# Designing a nanobody against D-threitol dehydrogenase

The target is a bacterial D-threitol dehydrogenase: MNGGAGMFDLSGRVAMITGGASGLGEAIAHGLAQQGAAVVLADRDADRLQKVSADLQQAGAQVSTVELDVTDRGGVDRAVTGVAEDQGCLDILVNSAGVVALDPVEQLPDEAWDRTLEINLSGTFAVCRAAGAQMKAQQHGRIINIASQAAHVALEHHAAYSASKSGLFGLTTSLARELGPYGVTANTISPTVVMTELGKKAWADPHGDAHKAEIPARRFAEPEEIAATAVFLASKEAAMVNGADLRVDGGFTIV

The starting nanobody, numbered sequentially rather than by an antibody scheme: EVQLLESGGGEVQPGGSLRLSCAASGFTFSEYIMSWYRQAPGKQREWVSYIFRSGDTDYAESVKGRFTISRDNAKNTLYLQMSSLRAEDTAVYYCAKGPIYPYDGLSEFQISVWGQGTLVTVKP

Predicted starting complex, target first:
Amino acid sequence: MNGGAGMFDLSGRVAMITGGASGLGEAIAHGLAQQGAAVVLADRDADRLQKVSADLQQAGAQVSTVELDVTDRGGVDRAVTGVAEDQGCLDILVNSAGVVALDPVEQLPDEAWDRTLEINLSGTFAVCRAAGAQMKAQQHGRIINIASQAAHVALEHHAAYSASKSGLFGLTTSLARELGPYGVTANTISPTVVMTELGKKAWADPHGDAHKAEIPARRFAEPEEIAATAVFLASKEAAMVNGADLRVDGGFTIV
Amino acid sequence: EVQLLESGGGEVQPGGSLRLSCAASGFTFSEYIMSWYRQAPGKQREWVSYIFRSGDTDYAESVKGRFTISRDNAKNTLYLQMSSLRAEDTAVYYCAKGPIYPYDGLSEFQISVWGQGTLVTVKP
């Protein structure tokens, strides 16, 4: 009942966010920290990790960083174990690390396909496997995998990205089934275009306007709207949300 | 089939200027984020600049104010105008084809095609 701030209170929880140094992962880290979670930012970009960590510290958050390439299996195992040892637990995992290669399907290089799946799908699996073992032992956990509207509908030139993000649904439902008896939930979030600083620059043209017109809400999502969804999924109030995909796309994928 | 061919490298005195070009073929150039990277001897490749479809740009702090990225979509050509060159700008410069959309950010890992590079040497 009392958790400091009422519903969606994350005080005393430890969250690890892959891709936490930029874009959507950064926004999610801020949202979780605002609700009282200690956040561990995992990213490959050490300089950006320090900048994001400093911003969170200035806002009063308990934050630490781990330089991590999700394709390095030994590194993933050490990072997850290290978080659990240093923090005493690992309650929330957000997998936001990813890459995109957009080419016509008949022109997509083998290397781009392989890299996309290795990072977006295999890397997410490796982190989920290590965190899942920890959460099972703890009898508590929240796994949140960032998918995409491209996992639901075909967008031109998205073959590798769509395959990698669609694969997260199978991974997530398997985690939900197997870890559910141990008080662990696993879910996905499927956003539309998210207006990070990079997103604002990339979509400030007629293509962006045309895409907005296809969305019932007639706009792209704000990073804070995705962060709010992650906060809900991480909370005790979401205990019966398991194996679900929460679309945060303004209705794009239903039309 | 996708090709990026850089040119315009060479030797220059400190304080000098060079203009690099990158001829692109095999894809719809105007739809992609394009970028310049560089690699100094014995160092890791580092980001220099990128340019979005909209024409918006961004620069590494070490080159901000001295380098200007631009694109000519009609000629499928990317440019890097370099001025006030310093010894530390000596590197092989690479044209790089980025994504159409930066869903999960922009980094070296988002680059699908690299050019072969053009050497810029700033004399001591």

All structures and binding outcomes here come from computation, and none has been measured.

## 1. Phe52 to Met

Changing Phe52 to Met in the binder's CDR2 is predicted to be neutral. The phenyl ring rests against target Lys201 and Ala202, while methionine keeps only Lys201. A flexible nonpolar chain seems an adequate stand-in, but the starting sequence remains the working design.

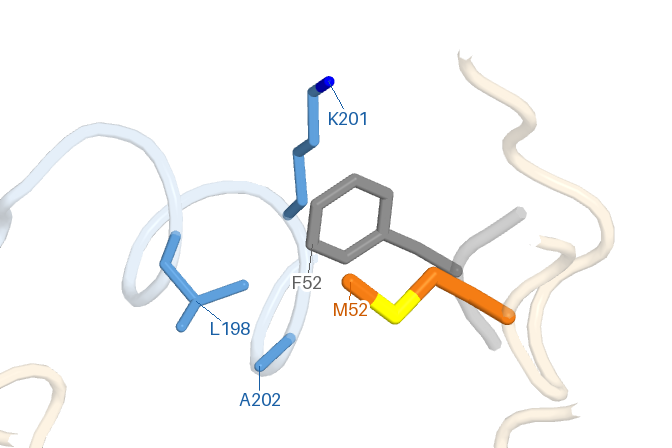
Phe52 to Met, with the old side chain gray, the new one orange, and target Leu198, Lys201 and Ala202 blue. These views use one predicted model apiece and draw its polar contacts as dashes; some don't hold up in repeat predictions, and the text doesn't count them.

## 2. Phe109 to Val

With Phe109 to Val in CDR3, predicted binding is unchanged. The ring lies against target Arg44, whereas the smaller valine only grazes target Val100. The aromatic contact apparently adds little, and the substitution is not kept.

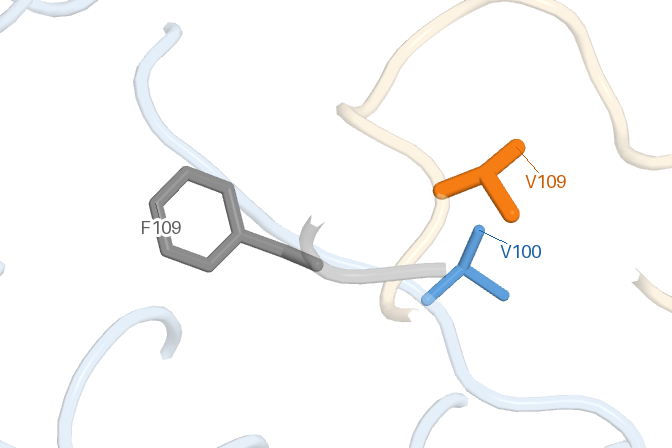
Phe109 to Val beside target Val100, with the old binder overlaid on the new pose.

## 3. Tyr50 to Ala

Trimming Tyr50 to Ala in CDR2 is predicted to be harmless. Tyrosine touches target Leu198, and alanine has no stable partner. That contact may be dispensable, or offset by new ones such as a hydrogen bond from binder Asp104 to target Ser148. Tyr50 stays.

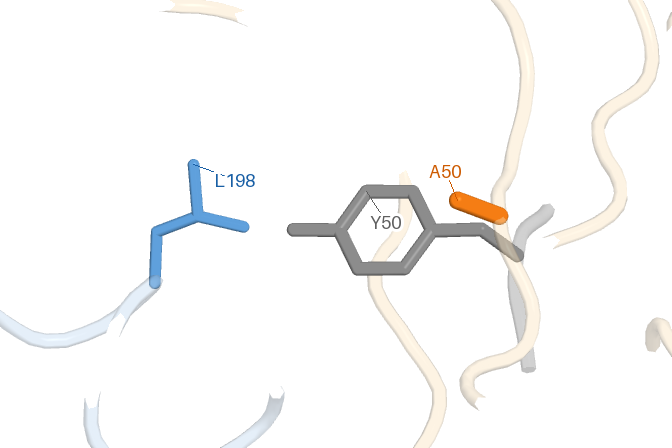
Tyr50 to Ala near target Leu198.

## 4. Lys97 to His, Pro102 to Val and Asp104 to Leu

Together, Lys97 to His, Pro102 to Val and Asp104 to Leu in CDR3 are expected to reduce affinity. Histidine loses lysine's salt bridge to target Asp103. Valine keeps target Ala202 and gains a backbone hydrogen bond to Trp203, but gives up Leu198. Binder position 104 makes only glancing contacts either way. The pose also shifts, so no single substitution can be blamed, and all are dropped.

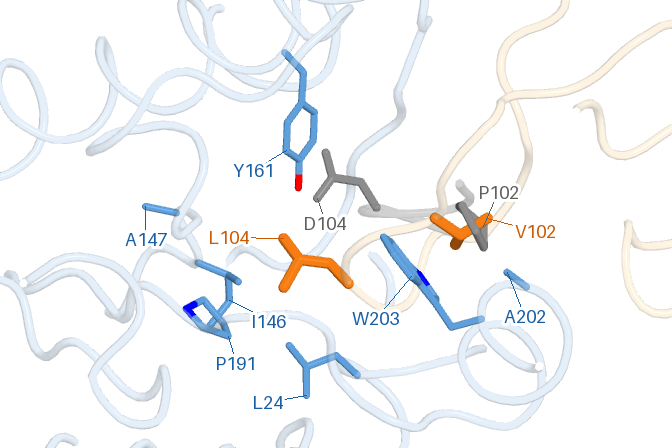
Asp104 to Leu and Pro102 to Val near target Leu24, Tyr161, Ala202 and Trp203, with the old binder overlaid on the new pose.

## 5. Gly105 to Tyr

Gly105 to Tyr in CDR3 leaves computed binding about level. Glycine brushes target Leu198, and the much larger tyrosine finds no lasting contact, so the added bulk seems to go unused. The working design keeps glycine.

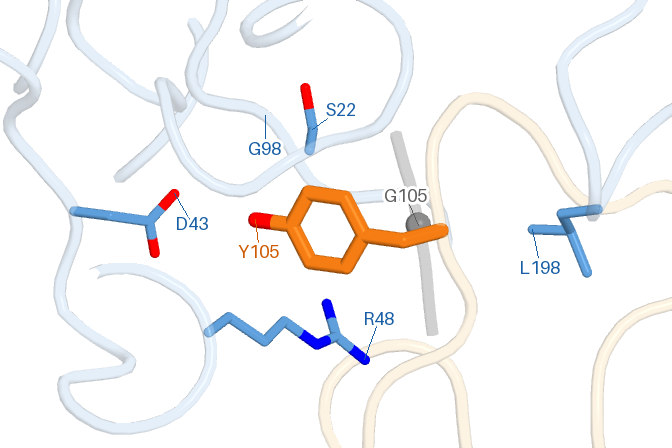
Gly105 to Tyr with target Ser22, Asp43, Arg48, Gly98 and Leu198.

## 6. Gln110 to Asp

Gln110 to Asp in CDR3 is predicted to be beneficial. Like glutamine, aspartate sits against target Val99, but it adds a salt bridge to target Arg115 and a backbone-to-backbone hydrogen bond with target Val100. Charge pairing and a better-seated backbone plausibly outweigh a new approach between like charges, binder Glu108 and target Asp43. This becomes the working design.

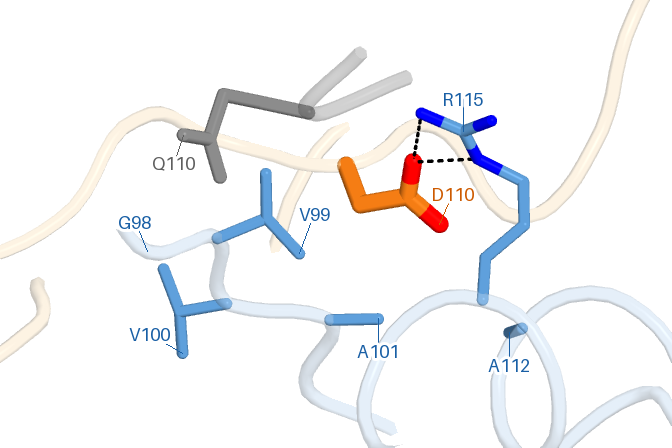
Gln110 to Asp among target Val99, Val100 and Arg115.

## 7. Phe109 to Asp

Computed binding goes up with Phe109 to Asp. In the working design, this CDR3 ring leans on target Val100 and Leu198. The pose shifts, and aspartate forms a salt bridge with target Arg44 while touching Val99 and Ile119. Since valine made no difference here earlier, charge is a likelier explanation than smaller size. Asp109 is carried forward alongside Asp110.

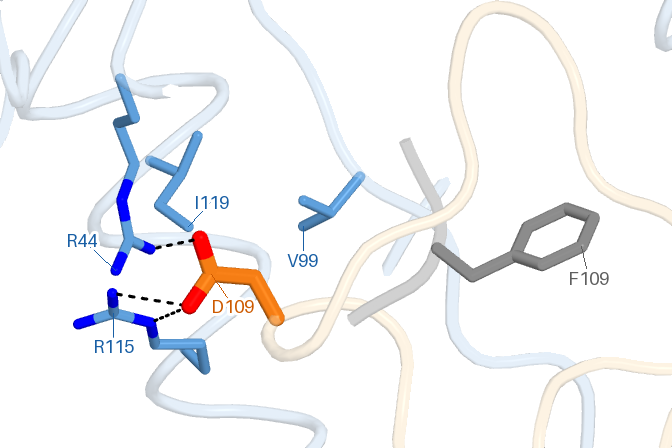
Phe109 to Asp with target Arg44, Val99, Arg115 and Ile119, the old binder overlaid on the new pose.

## 8. Pro99 to Tyr

Pro99 to Tyr in CDR3 is predicted to be strongly deleterious. Proline nestles against target Val100, whereas tyrosine meets Ala101 and Leu102 in a shifted pose. Farther along the loop, binder Pro102 loses target Leu198 and Ala202, and binder Tyr103 loses its hydrogen bond to target His158. The compact, rigid proline probably positions its neighbors, and it is retained.

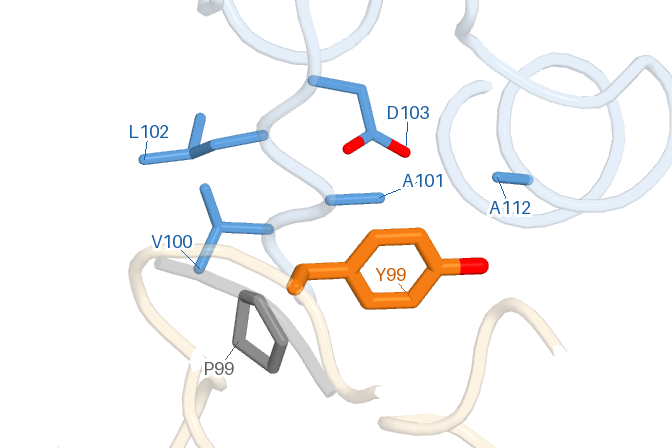
Pro99 to Tyr beside target Val100, Ala101 and Leu102.

## 9. Tyr32 to His

With Tyr32 to His in CDR1, predicted binding is reduced. Tyrosine hydrogen-bonds to target Asp103 and the backbone of target Leu102. Histidine only skims both, presumably because it is too short to place a polar group in the same spot. Tyr32 stays.

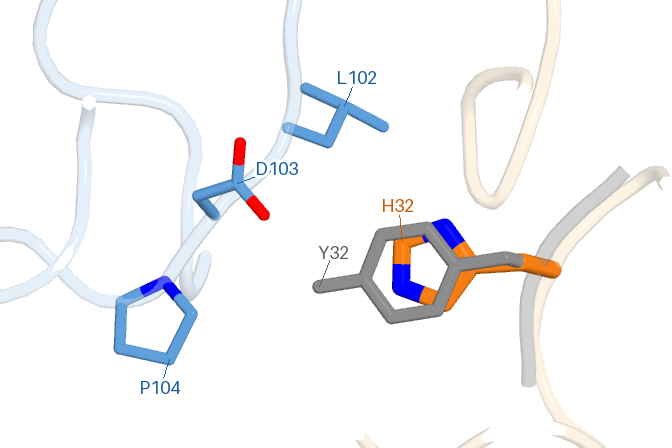
Tyr32 to His next to target Leu102, Asp103 and Pro104.

## 10. Ser54 to Lys

Ser54 to Lys in CDR2 is expected to leave affinity much as it is. Serine lightly touches target Lys201 and Ala204. Lysine reaches target Asp205 but forms no salt bridge, which may be why the opposite charges bring no gain. It is not adopted.

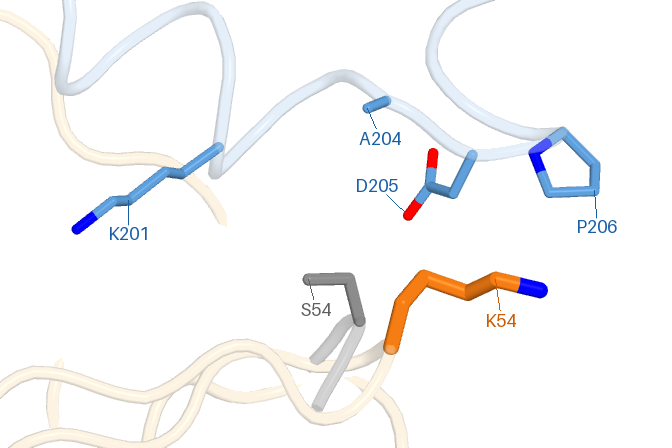
Ser54 to Lys near target Lys201, Ala204 and Asp205.

## 11. Asp110 to Met

Swapping Asp110 to Met is predicted to be neutral. In the current pose, aspartate touches target Val99 and hydrogen-bonds to the Val100 backbone, but no longer pairs with Arg115. Methionine lies against both valines, so nonpolar contact may compensate for the lost bond. The working design keeps Asp110.

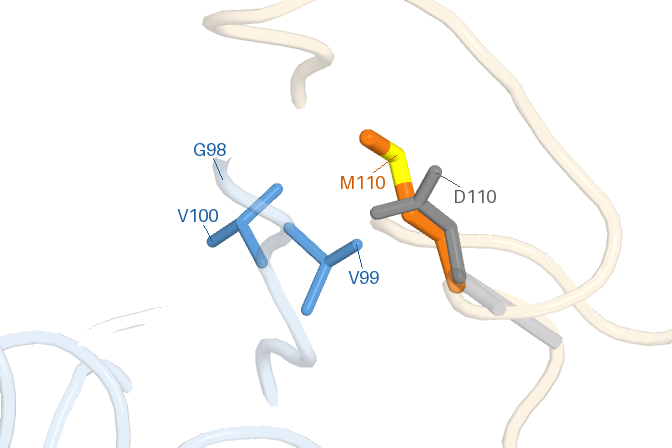
Asp110 to Met beside target Gly98, Val99 and Val100.

## 12. Leu106 to Val

Computed binding goes down with Leu106 to Val in CDR3. Leucine presses against target Leu198, which valine, a carbon shorter, scarcely reaches. This hydrophobic contact seems to depend on length, so Leu106 remains.

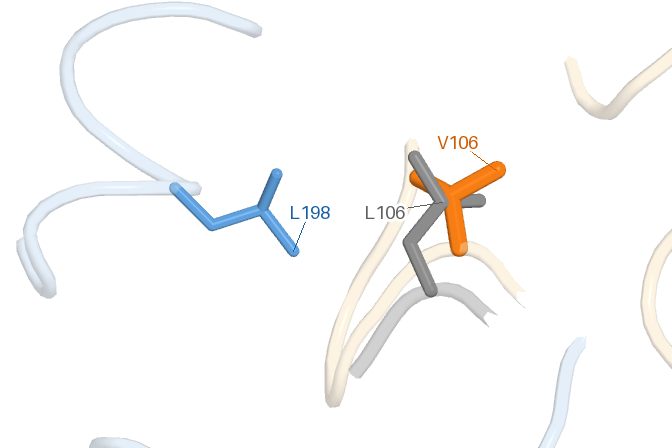
Leu106 to Val opposite target Leu198.

## 13. Arg53 to Lys, Asp56 to Ala and Tyr101 to Phe

Combining Arg53 to Lys and Asp56 to Ala in CDR2 with Tyr101 to Phe in CDR3 is predicted to be harmful. Lysine keeps the charge but loses arginine's salt bridge to target Asp205 and most of its contact with His207. Alanine settles against target Lys201, and phenylalanine retains target Leu102, Trp203 and His207. Elsewhere, binder Tyr103 leaves target His158. That change and the broken salt bridge are plausible causes, but no substitution is isolated, and none is kept.

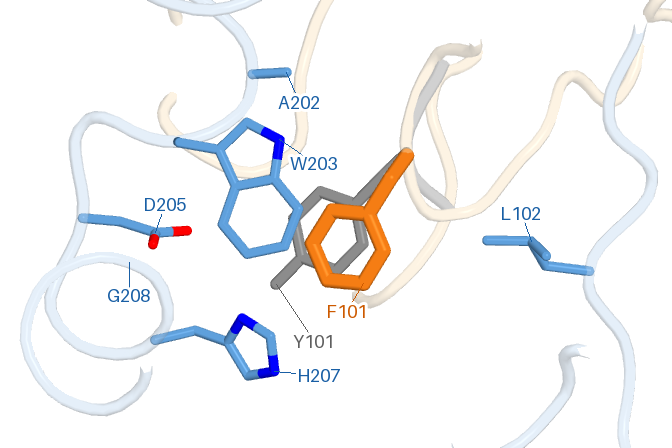
Tyr101 to Phe among target Leu102, Trp203 and His207.

## 14. Ile100 to Pro, Tyr101 to His and Asp109 to Gln

Together, Ile100 to Pro, Tyr101 to His and Asp109 to Gln in CDR3 are expected to enhance affinity. Proline keeps target Leu102 and lets go of His157, while histidine keeps target Leu102 and Trp203 but loses His207. Glutamine gives up the salt bridge yet still touches target Arg44, Val99 and Ile119, and adds Arg115, including a backbone hydrogen bond.

Binder Tyr32 loses its hydrogen bonds, while binder Ser112 gains one to target Asp103. A stiffer loop or broader contact at position 109 could explain the gain, but the credit belongs to the set. All three enter the working design.

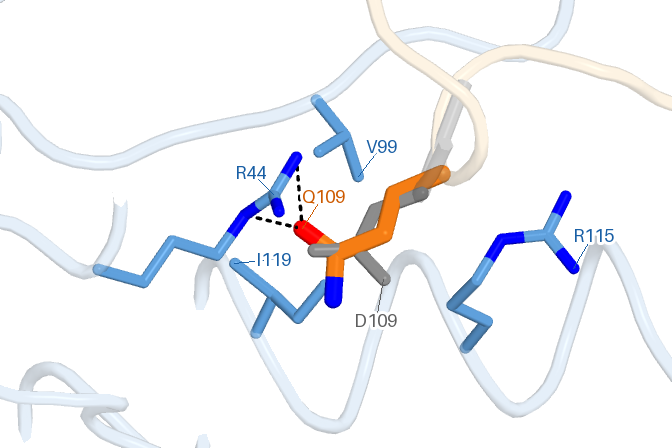
Asp109 to Gln with target Arg44, Val99, Arg115 and Ile119.

## 15. Phe29 to Ile

Predicted binding is unchanged by Phe29 to Ile in CDR1. Neither side chain engages the target consistently, and a new hydrogen bond from binder Arg53 to target His207 brings no evident benefit. Phe29 stays.

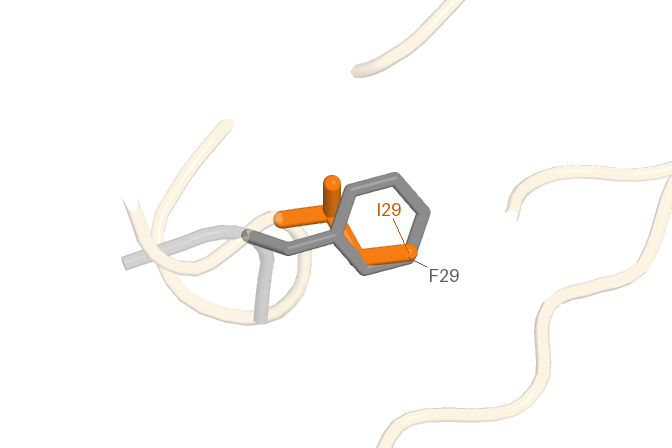
Phe29 to Ile, with no target residue close enough to draw.

## 16. Pro102 to Asn

Pro102 to Asn in CDR3 is expected to reduce affinity sharply. The backbone hydrogen bond to target Trp203 survives, but proline's contacts with target Leu198 and Ala202 disappear. The pose shifts, and binder Tyr103 loses its hydrogen bond to target His158. A polar, more flexible residue probably suits neither this nonpolar patch nor the loop's shape, and it is discarded.

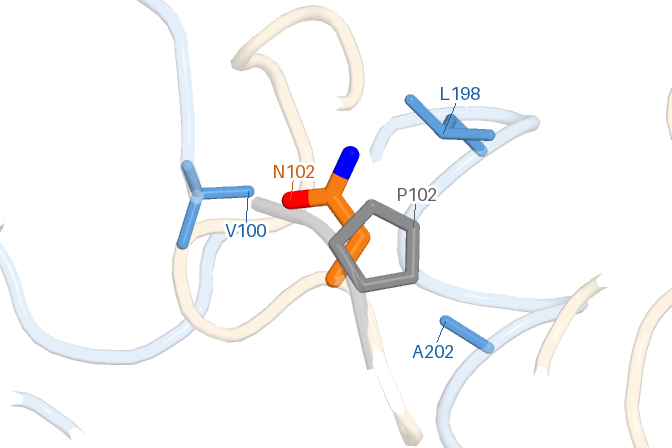
Pro102 to Asn near target Val100, Leu198 and Ala202.

## 17. Pro102 to Phe, Tyr103 to Phe and Gln109 to Asp

With Pro102 to Phe, Tyr103 to Phe and Gln109 to Asp in CDR3, computed binding goes down steeply. Binder Phe102 keeps proline's partners and adds target Gly199, but binder Phe52 and Leu106 lose target Leu198, perhaps through crowding. Lacking a hydroxyl, binder Phe103 loses the hydrogen bond to target His158, and it also leaves Val100 and Trp203. Salt bridges from binder Asp109 to target Arg44 and Arg115 do not rescue the combination. The individual effects cannot be separated, and the set is dropped.

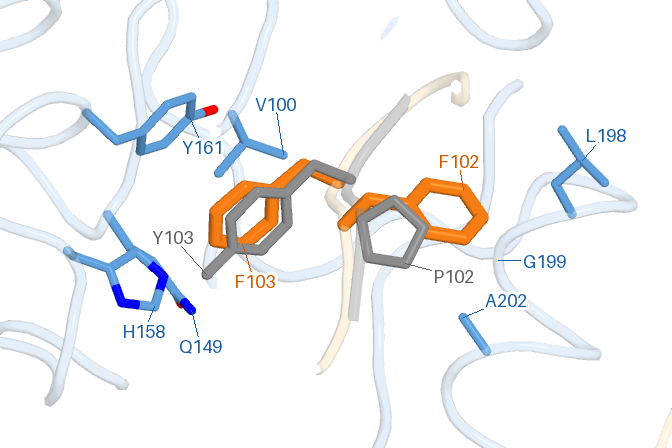
Tyr103 to Phe and Pro102 to Phe among target Val100, His158, Tyr161, Leu198 and Ala202.

## The final design and what the target wants

The best design overall is design 14, which carries Ile100 to Pro, Tyr101 to His, Phe109 to Gln and Gln110 to Asp relative to the start. Its predicted binding is greatly improved, with moderate confidence in the modelled interface.

Its sequence is: EVQLLESGGGEVQPGGSLRLSCAASGFTFSEYIMSWYRQAPGKQREWVSYIFRSGDTDYAESVKGRFTISRDNAKNTLYLQMSSLRAEDTAVYYCAKGPPHPYDGLSEQDISVWGQGTLVTVKP

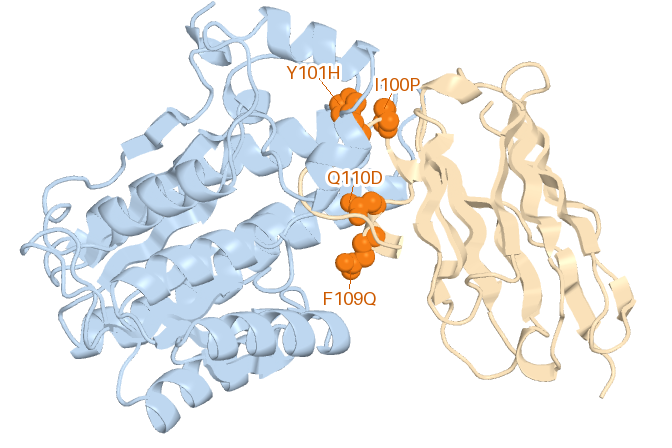
The final complex, with the target pale blue, the binder pale orange and side chains that differ from the start as orange spheres.

The predictions favor an interface carried mainly by CDR3. Compact, rigid prolines suit binder position 99, against target Val100 and Leu102, and position 102, against target Leu198 and Ala202. Tyrosine appears to suit binder position 103: it is never changed alone, but every steep predicted loss breaks its hydrogen bond to target His158. Position 106 prefers a nonpolar side chain with leucine's reach.

Near target Arg44 and Arg115, binder position 109 does better with aspartate than phenylalanine, and glutamine works alongside binder Pro100 and His101. Position 110 accepts aspartate or, in the later pose, methionine. Around this core, the predictions support tyrosine over histidine at position 32, although its hydrogen bonds are absent from the final model. More tentatively, they favor keeping the salt bridges from binder Arg53 to target Asp205 and from binder Lys97 to target Asp103.

The substitutions tried at binder positions 29, 50, 52, 54 and 105 bring no predicted gain. The changes to avoid are replacing Pro99 or Pro102 with bulky or polar residues, shortening Leu106, and adding salt bridges at the expense of the central loop's fit.